Client: This site poses an awkward chemical problem. It is mostly greasy membrane helix, with small glycines beside bulky aromatics and only a few polar or charged groups for a binder to pair with. The target is the histidine kinase N-terminal 7TM domain-containing protein from Haloarculaceae, and the binder is a 66-residue minibinder.
Target sequence: MGSLLQVYLLGLSIGAAGCLSLSYVAWRYRPKPGTRPLAGSMLAAAFWLTTTLLSWASTDPTTAMFWRRLTYAGITLDVAFLFLFALEYGGTSGT
Starting design: DSEEEIEEAIEEVDELLDELPDDDDEDDEVIKKMVKTYFKNLSFVGGGTVSVIKIFKDALKAVKKQ

Predicted structure:
């Protein structure tokens, strides 16, 4: 385990914790338009960062592949929720 | 995705969010800052971050034109 990998894993941990915290904060701004999909996208990003962390931390190729397949779910949900955020938050600006 | 590409993409989104009419609501400023911070945290994943930011930017542009 090289020192570069340890720095990368630390960065993923910081990012995941940050996105998880942001998801909670965004949820607390209900019922403002867009906050529900924003919280969802931030949670999906935390999931994406965490599953990436677990994939790179795994010593077994089968376990690493399991986590990598789960990252695709996180990426898809993140993009879907960001699109919904753009619709709700950007779409309410004309009223 | 280089760190500089990510920062440029985040700045473009920040400009698009600032162009949205707001209601002089302090919550809008907090939400816009949270989006910026969110992309910076996501950037720790490395690959894919710029693509996600660009998809979001295109979605914002599409909504503004409707």
């Amino acid at each position: 385990m090289g020192s570069l990998l340890q720095v990368y894993l630390l960065g993923l941990s910081i990012g995941a914790a940050g996105c998880l915290s942001l998801s909670y904060v965004a949820w607390r701004y209900r019922p403002k338009p867009g906050t529900r999909p924003l919280a969802g996208s931030m949670l999906a990003a935390a999931f994406w960062l965490t599953t990436t962390l677990l994939s790179w931390a795994s010593t077994d190729p089968t376990t690493a592949m399991f986590w990598r397949r789960l990252t695709y779910a996180g990426i898809t949900l993140d993009v879907a929720f960001l699109f919904l955020f753009a619709l709700e938050y950007g779409g309410t600006s004309g009223t | 995705d280089s760190e500089e590409e990510i920062e440029e993409a985040i700045e473009e989104v920040d400009e698009l969010l600032d162009e949205l009419p707001d209601d002089d609501d302090e919550d809008d400023e907090v939400i816009k800052k949270m989006v910026k911070t969110y992309f910076k945290n996501l950037s720790f994943v490395g690959g894919g971050t710029v693509s996600v930011i660009k998809i979001f930017k295109d979605a914002l542009k599409a909504v503004k034109k409707q």

Consultant: Every structure, contact and binding effect discussed here is a computed prediction, not a measurement. The starting design is the first baseline. A mutant replaces it only if it is predicted to bind better; otherwise its substitutions are dropped.

Client: The first mutant combines D27K, V45L and V63Q. What do those binder residues touch?

Consultant: D27, early in helix 2, packs against the target's Y29 and K32. V45, at the end of that helix, packs on the target's L12, W48, L49 and T52, and its backbone hydrogen-bonds to Y8. V63, late in helix 3, covers L87 and G90. Together, the substitutions are predicted to weaken binding. K27 keeps Y29 but loses K32, L45 loses L12 and the backbone bond, and Q63 keeps both partners. Placing a positive charge near the target's K32 probably hurts, though the three changes cannot be separated.

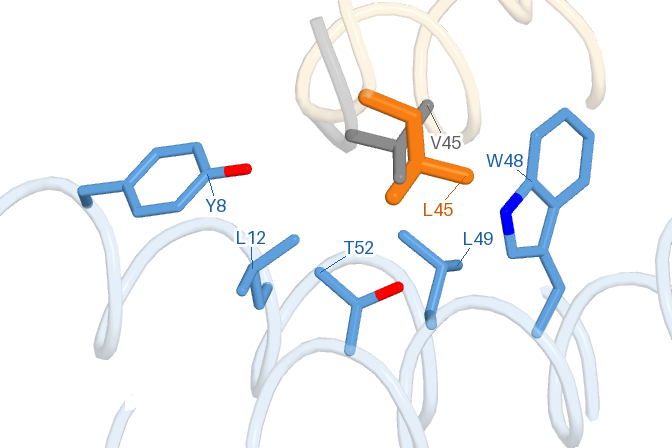
V45L with the target's Y8, L12, W48, L49 and T52; the old side chain is gray, the new one orange and the target blue. Each close-up shows one of several predicted models, with close polar atoms joined by dashes; a bond that most other predictions lack is treated as absent in the text.

Client: Next come V35W, L42Y and V45L, all in helix 2. V35 packs on the target's L38 and F85, L42 on W48, and V45 as before.

Consultant: This mutant is strongly disfavored by the calculation. It has no reliable predicted pose, so there are no new contacts to compare. One possible reason is that the larger rings at 35 and 42 do not fit where smaller side chains pack.

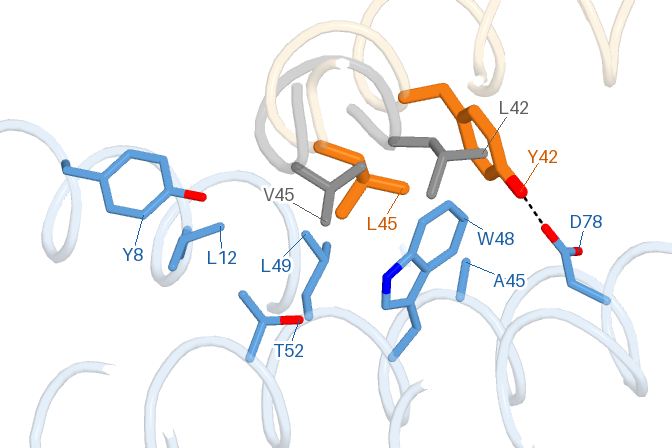
V45L and L42Y, with the target's Y8, L12, A45, W48, L49, T52 and D78.

Client: The third mutant carries V30I, L42T and I55L. What is there beforehand?

Consultant: In helix 2, V30 lies on the target's Y29 and L42 on W48; in helix 3, I55 lies on V79. Predicted affinity falls sharply. I30 and T42 keep their partners, but L55 hardly reaches V79. Nearby, Y38 loses S41, N41 loses G18 and F44 loses G15. Threonine is smaller and more polar than leucine, so it probably suits W48 less well, but the substitutions are not isolated.

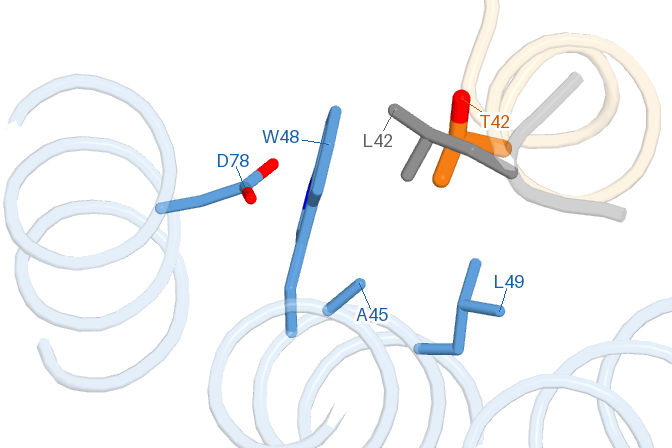
L42T, with the target's A45, W48, L49 and D78.

Client: Now D25T, I31M and L60Y. D25 is in the loop before helix 2, I31 in helix 2 and L60 in helix 3.

Consultant: D25 forms a salt bridge with the target's K32, I31 packs on K32, F85 and Y89, and L60 on A86. The combination is predicted to be damaging. T25 makes no lasting contact. M31 keeps its partners and adds T35 and L38, while Y60 trades A86 for G90, and the binder's L20 loses G90. Losing the negative charge opposite K32 is a plausible cause, but not a proven one.

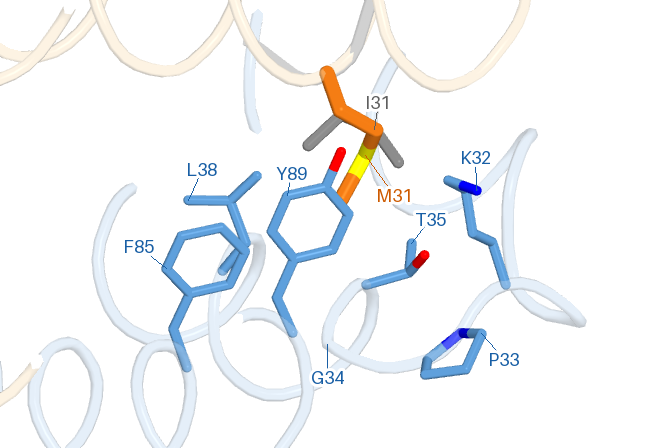
I31M, with the target's K32, P33, G34, T35, L38, F85 and Y89.

Client: What about D28M, K32Q and L42G, all in helix 2?

Consultant: D28 packs on and forms a salt bridge with the target's K32, and hydrogen-bonds to Y89. The binder's own K32 makes only slight contact with Y89, and L42 packs on W48. Predicted affinity drops steeply. No pose is trustworthy enough to show what replaces those contacts. The likeliest problem is that M28 has no charge to offer the target's K32.

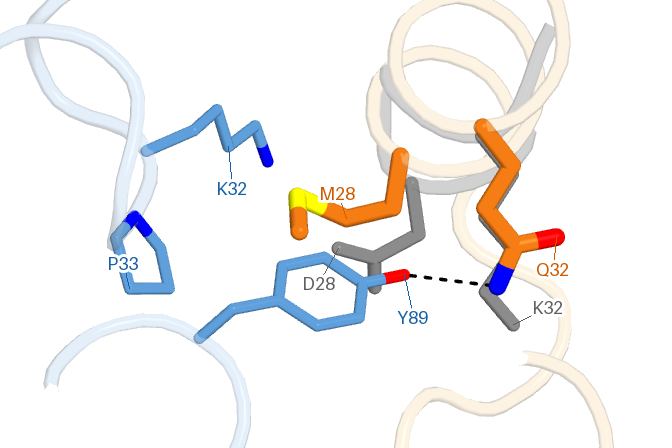
D28M and K32Q, with the target's K32, P33 and Y89.

Client: The sixth mutant stays in helix 2, with I31V, F39M and F44Y.

Consultant: I31 packs on the target's K32, F85 and Y89, F39 on L82, and F44 on G11, I14 and G15. This mutant is predicted to strengthen binding, so all three substitutions enter the new baseline. V31 keeps F85 and Y89 but not K32, M39 has no steady partner, and Y44 keeps all of its contacts. Elsewhere, V63 gains A86, while P21 loses S93 and F56 loses A86. These contacts do not explain the gain, and no single substitution can claim it.

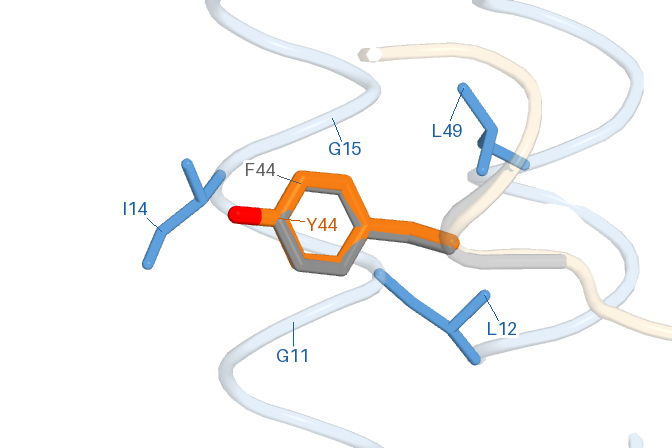
F44Y, with the target's G11, L12, I14, G15 and L49.

Client: From that baseline, the next mutant takes M34L in helix 2 and T49G at the start of helix 3.

Consultant: M34 packs on the target's L22, V25 and A26, while T49 only grazes W48. The pair is predicted to be highly damaging. L34 loses L22, and G49 still only grazes W48. Y38 gains a side-chain hydrogen bond to the backbone of S41, but N41 loses G15 and G18, and Y44 loses G11. The thinner packing around the glycines fits the result, without showing which substitution is responsible.

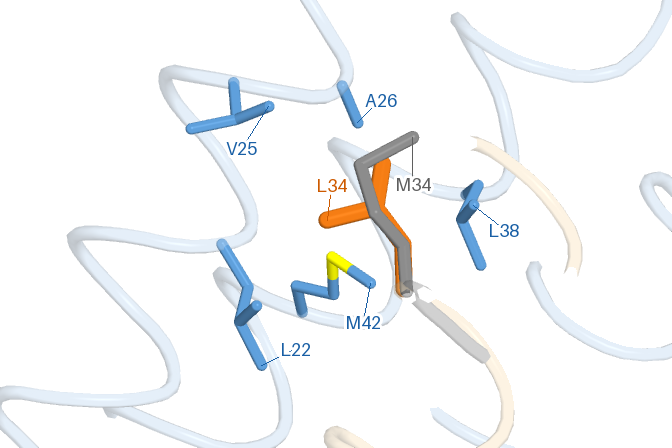
M34L, with the target's L22, V25, A26, L38 and M42.

Client: T49G returns, now with N41F. What does N41 do?

Consultant: From helix 2, N41 packs on the target's G15 and G18. The calculation disfavors this mutant. F41 keeps G15, loses G18, and reaches C19 and L49. L17 gains F85, M34 gains L38, and Y38 again bonds to the backbone of S41; however, T37 loses L22, and Y44 loses G11 and I14. With gains and losses mixed, the contacts do not settle the cause.

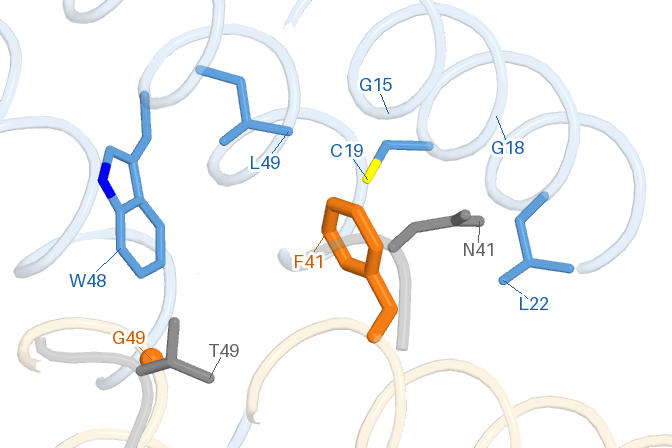
N41F and T49G, with the target's G15, G18, C19, L22, W48 and L49.

Client: The ninth mutant joins M34L, N41F and V45A. M34 covers the target's L22, V25 and A26, N41 covers G15 and G18, and V45 makes the contacts already described.

Consultant: Predicted affinity falls. L34 again loses L22, whereas F41 keeps both glycines and adds L22. A45 keeps W48 and L49 but loses L12, T52 and the backbone bond to Y8, and L42 gains A45. Alanine's smaller side chain probably covers too little here, though M34L may contribute.

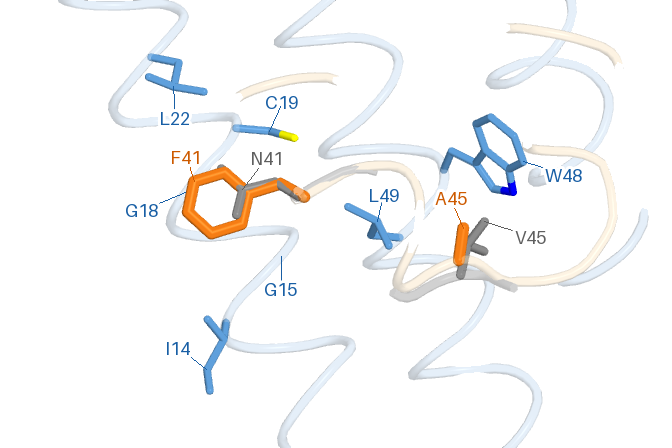
V45A and N41F, with the target's I14, G15, G18, C19, L22, W48 and L49.

Client: L17R, M34E and N41V come next. Where does L17 sit?

Consultant: L17 is in helix 1, packed on the target's Y89; M34 and N41 have the partners just given. Together, the substitutions are predicted to weaken binding severely, and the mutant's pose is too uncertain to read contacts from. E34 would bring a negative charge to the greasy patch of L22, V25 and A26, a likely mismatch.

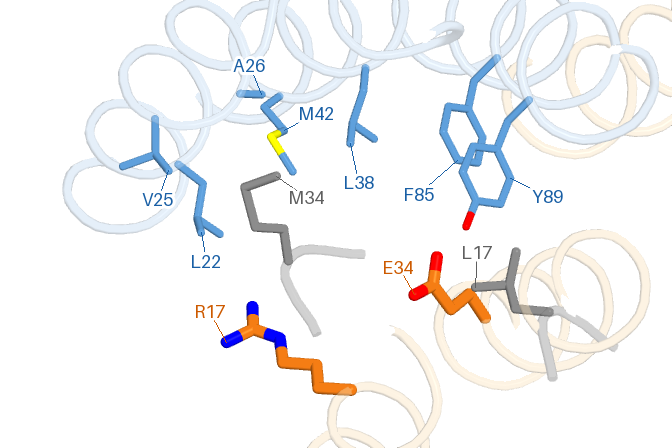
M34E and L17R, laid onto the earlier design's pose, with the target's L22, V25, A26, L38, M42, F85 and Y89.

Client: And L20I, D28I and L42R?

Consultant: L20, in the loop after helix 1, packs on the target's Y89 and G90. D28 pairs with K32 and hydrogen-bonds to Y89, while L42 packs on W48. The mutant is heavily disfavored by the calculation, again without a dependable pose. I28 cannot supply the negative charge that D28 offers K32, which may account for part of the loss.

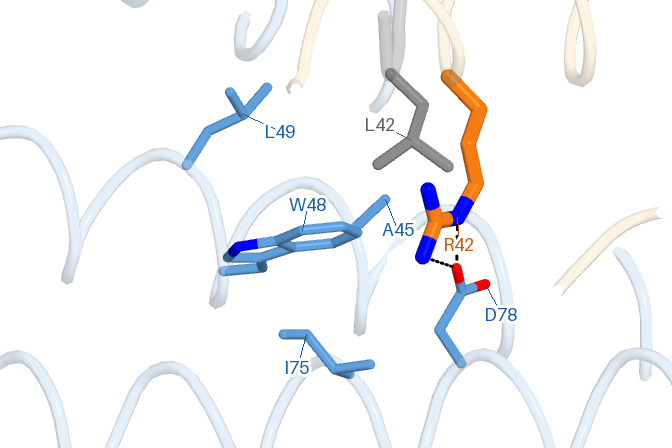
L42R, with the target's A45, W48, L49, I75 and D78.

Client: The twelfth mutant has two substitutions, M34F and L60I. M34 packs on the target's L22, V25 and A26, and L60 on A86.

Consultant: A large fall in predicted affinity follows. F34 gives up L22 and picks up Y29, while I60 has little left of A86. Phenylalanine's bulkier ring may suit the patch less well than methionine, but L60I could matter too.

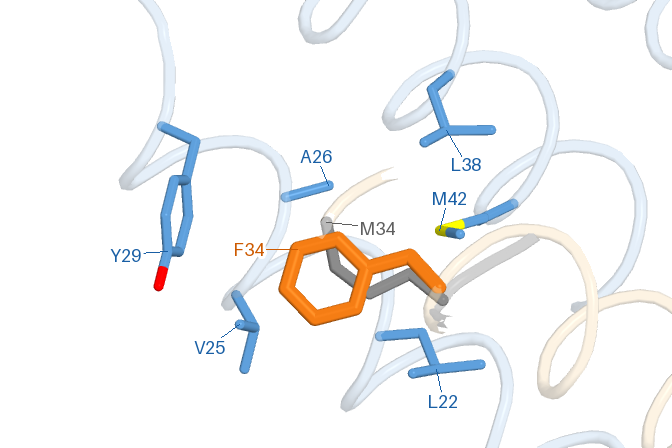
M34F, with the target's L22, V25, A26, Y29, L38 and M42.

Client: Now D25Y, L60A and V63F.

Consultant: D25 forms its salt bridge with the target's K32, L60 packs on A86, and V63 on A86, L87 and G90. The trio is predicted to be strongly damaging, and its contacts cannot be read with confidence. Y25 lacks the charge that pairs with K32, one likely contributor among three.

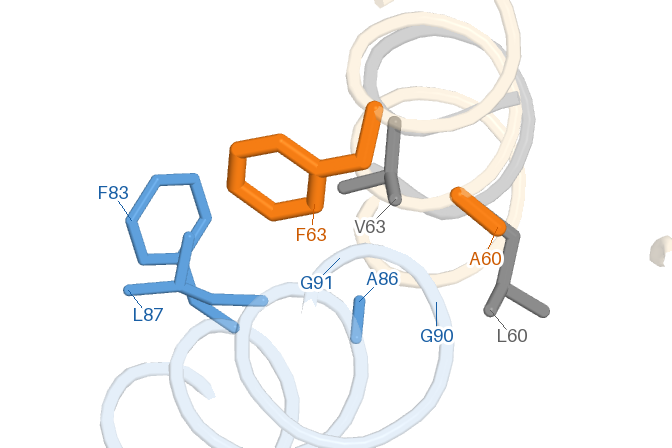
V63F and L60A, with the target's F83, A86, L87, G90 and G91.

Client: G47D and A59I are next. G47 is in the loop between helices 2 and 3, and A59 is in helix 3.

Consultant: G47 barely meets the target's W48, and A59 packs on F83. The two substitutions are predicted to weaken binding. Both new residues keep those partners and L42 gains A45, but V45 loses L12 and T52, and I55 loses V79. The added bulk of I59 may disturb its neighbors, though D47 is an equally open suspect.

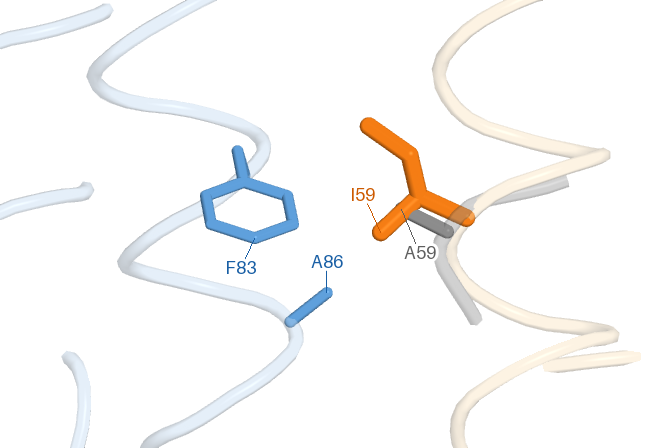
A59I, with the target's F83 and A86.

Client: What of D28W with F56M?

Consultant: D28 has its salt bridge with the target's K32 and its hydrogen bond to Y89; F56, in helix 3, packs on L82 and F85. Predicted affinity falls by a wide margin. W28 packs on F85 and Y89 instead, and M56 keeps only L82. D27 picks up a salt bridge with K32, but L17 and V31 lose Y89, and L20 loses G90. Uncharged W28 probably cannot make up for D28's pairing.

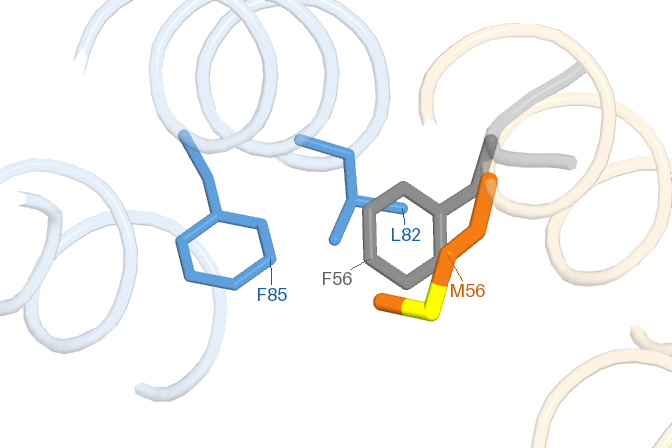
F56M, with the target's L82 and F85.

Client: The next mutant changes three greasy positions: M34I, F56L and L60M.

Consultant: M34 packs on the target's L22, V25 and A26, F56 on L82 and F85, and L60 on A86. The set is predicted to be badly damaging. I34 keeps its partners and adds L38, but L56 loses F85 and M60 has only a faint contact with A86. Elsewhere, N41 loses G18, Y44 loses I14 and V45 loses L12. Losing the aromatic ring at 56 is a reasonable suspect.

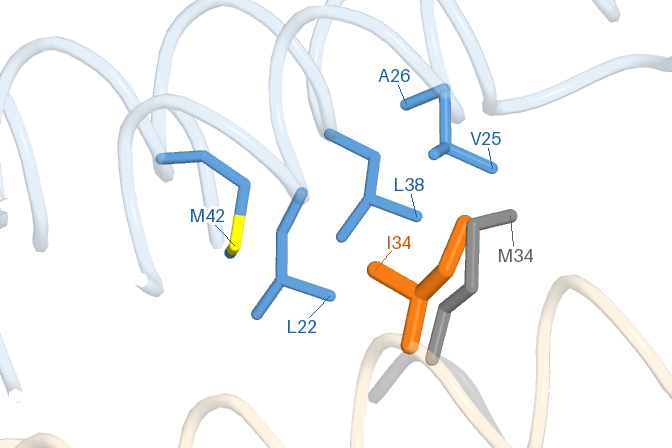
M34I, with the target's L22, V25, A26, L38 and M42.

Client: N41F comes back, this time with D1S at the binder's first residue.

Consultant: D1 touches nothing steadily, and N41 packs on the target's G15 and G18. This mutant is favored by the calculation and becomes the new baseline, with both substitutions. S1 still touches nothing. F41 keeps both glycines and adds L22, P21 regains S93, and L42 gains A45. The larger, greasier F41 probably helps, though D1S is not tested apart from it.

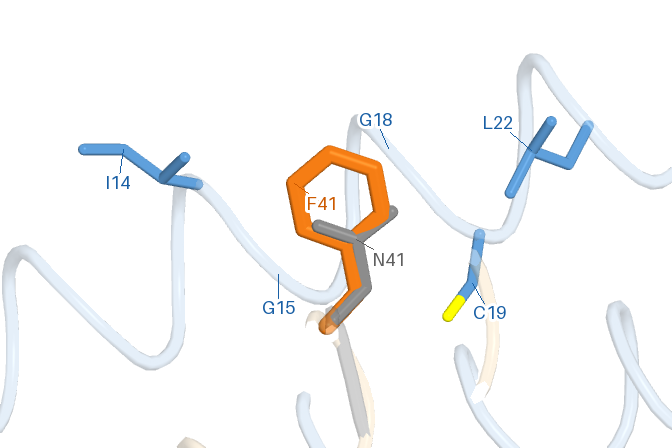
N41F, with the target's I14, G15, G18, C19 and L22.

Client: On this baseline, M34F, V35A and Y44H are tried together in helix 2.

Consultant: M34 packs on the target's L22, V25 and A26, V35 on L38 and F85, and Y44 on G11 and G15. The mutant is predicted to bind far less well, and its pose is too doubtful to interpret. A35 offers less greasy surface than valine, one possible cause among three.

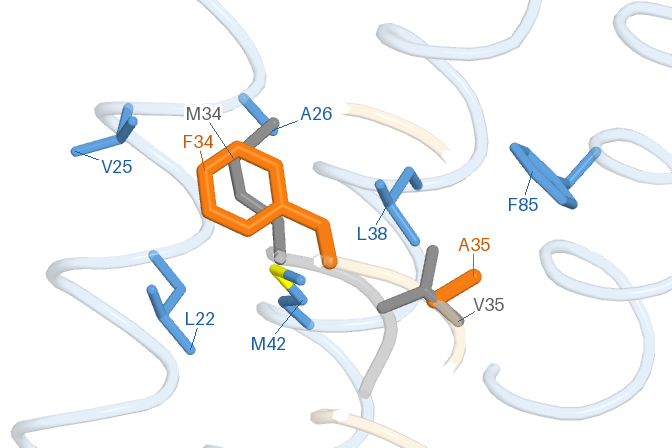
M34F and V35A, with the target's L22, V25, A26, L38, M42 and F85.

Client: Last, L20Y and L60F. L20 packs on the target's Y89 and G90, and L60 on A86.

Consultant: The pair is predicted to be severely damaging. Y20 keeps both partners and adds a side-chain hydrogen bond to the backbone of G90, while F60 keeps A86 and adds Y89. P21 loses S93 and L42 loses A45. The local gains do not explain so large a fall.

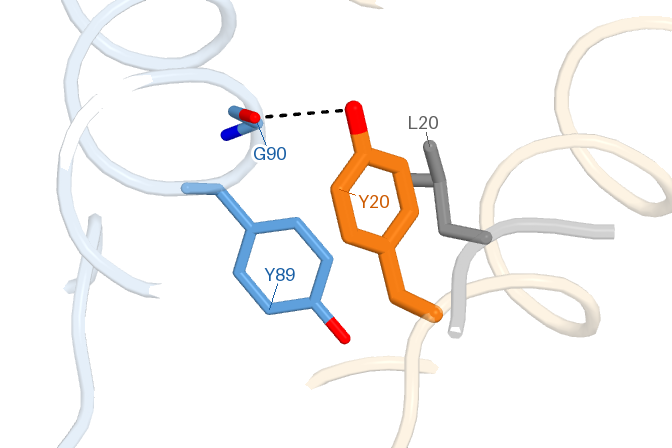
L20Y, with the target's Y89 and G90.

Client: So which design stands at the end?

Consultant: The baseline carrying D1S, I31V, F39M, N41F and F44Y is the overall best, and its predicted binding is far stronger than the starting design's.
Final design: SSEEEIEEAIEEVDELLDELPDDDDEDDEVVKKMVKTYMKFLSYVGGGTVSVIKIFKDALKAVKKQ

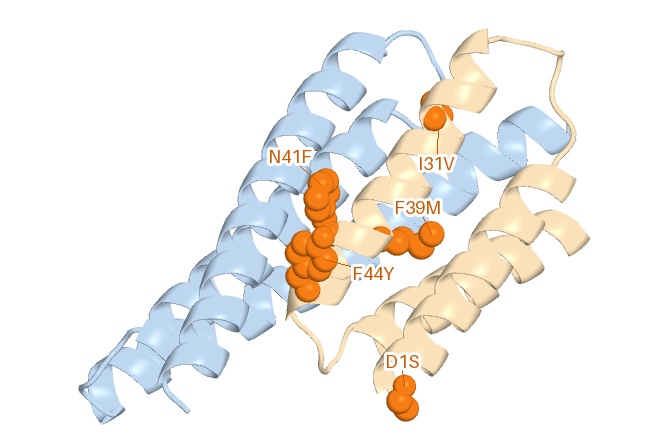
The whole final complex, with the target pale blue, the binder pale orange and the side chains that differ from the start as orange spheres.

Client: What does this target want from a binder?

Consultant: The predictions favor a mostly greasy helix 2 with acidic residues near its start. D25 and D28 pair with the target's K32, and every mutant that replaces either is predicted to be worse. D27K also appears only in a losing mutant, so positive charge there is best avoided.

Farther along, M34 fits L22, V25 and A26; leucine, isoleucine, phenylalanine and glutamate all appear only in losing mutants. V35 and L42 also look best kept, as medium-sized greasy residues facing F85 and W48. V45 seems to suit its place better than leucine or alanine. Y38 is never replaced, but it packs on several residues and hydrogen-bonds to D78, so keeping it is prudent.

Near the glycines, F41 and Y44 belong to the best design. F41 also appears in two losing mutants, so its benefit depends on its companions or remains uncertain. Y44 arrives alongside V31 and M39, so its own share is unknown.

On helix 3, L60 packs on A86, and all five replacements tried there sit in losing mutants. F56 likewise looks better than methionine or leucine beside L82 and F85. Nearly all of these losses come from combined substitutions, so they are cautions about each position, not separate verdicts.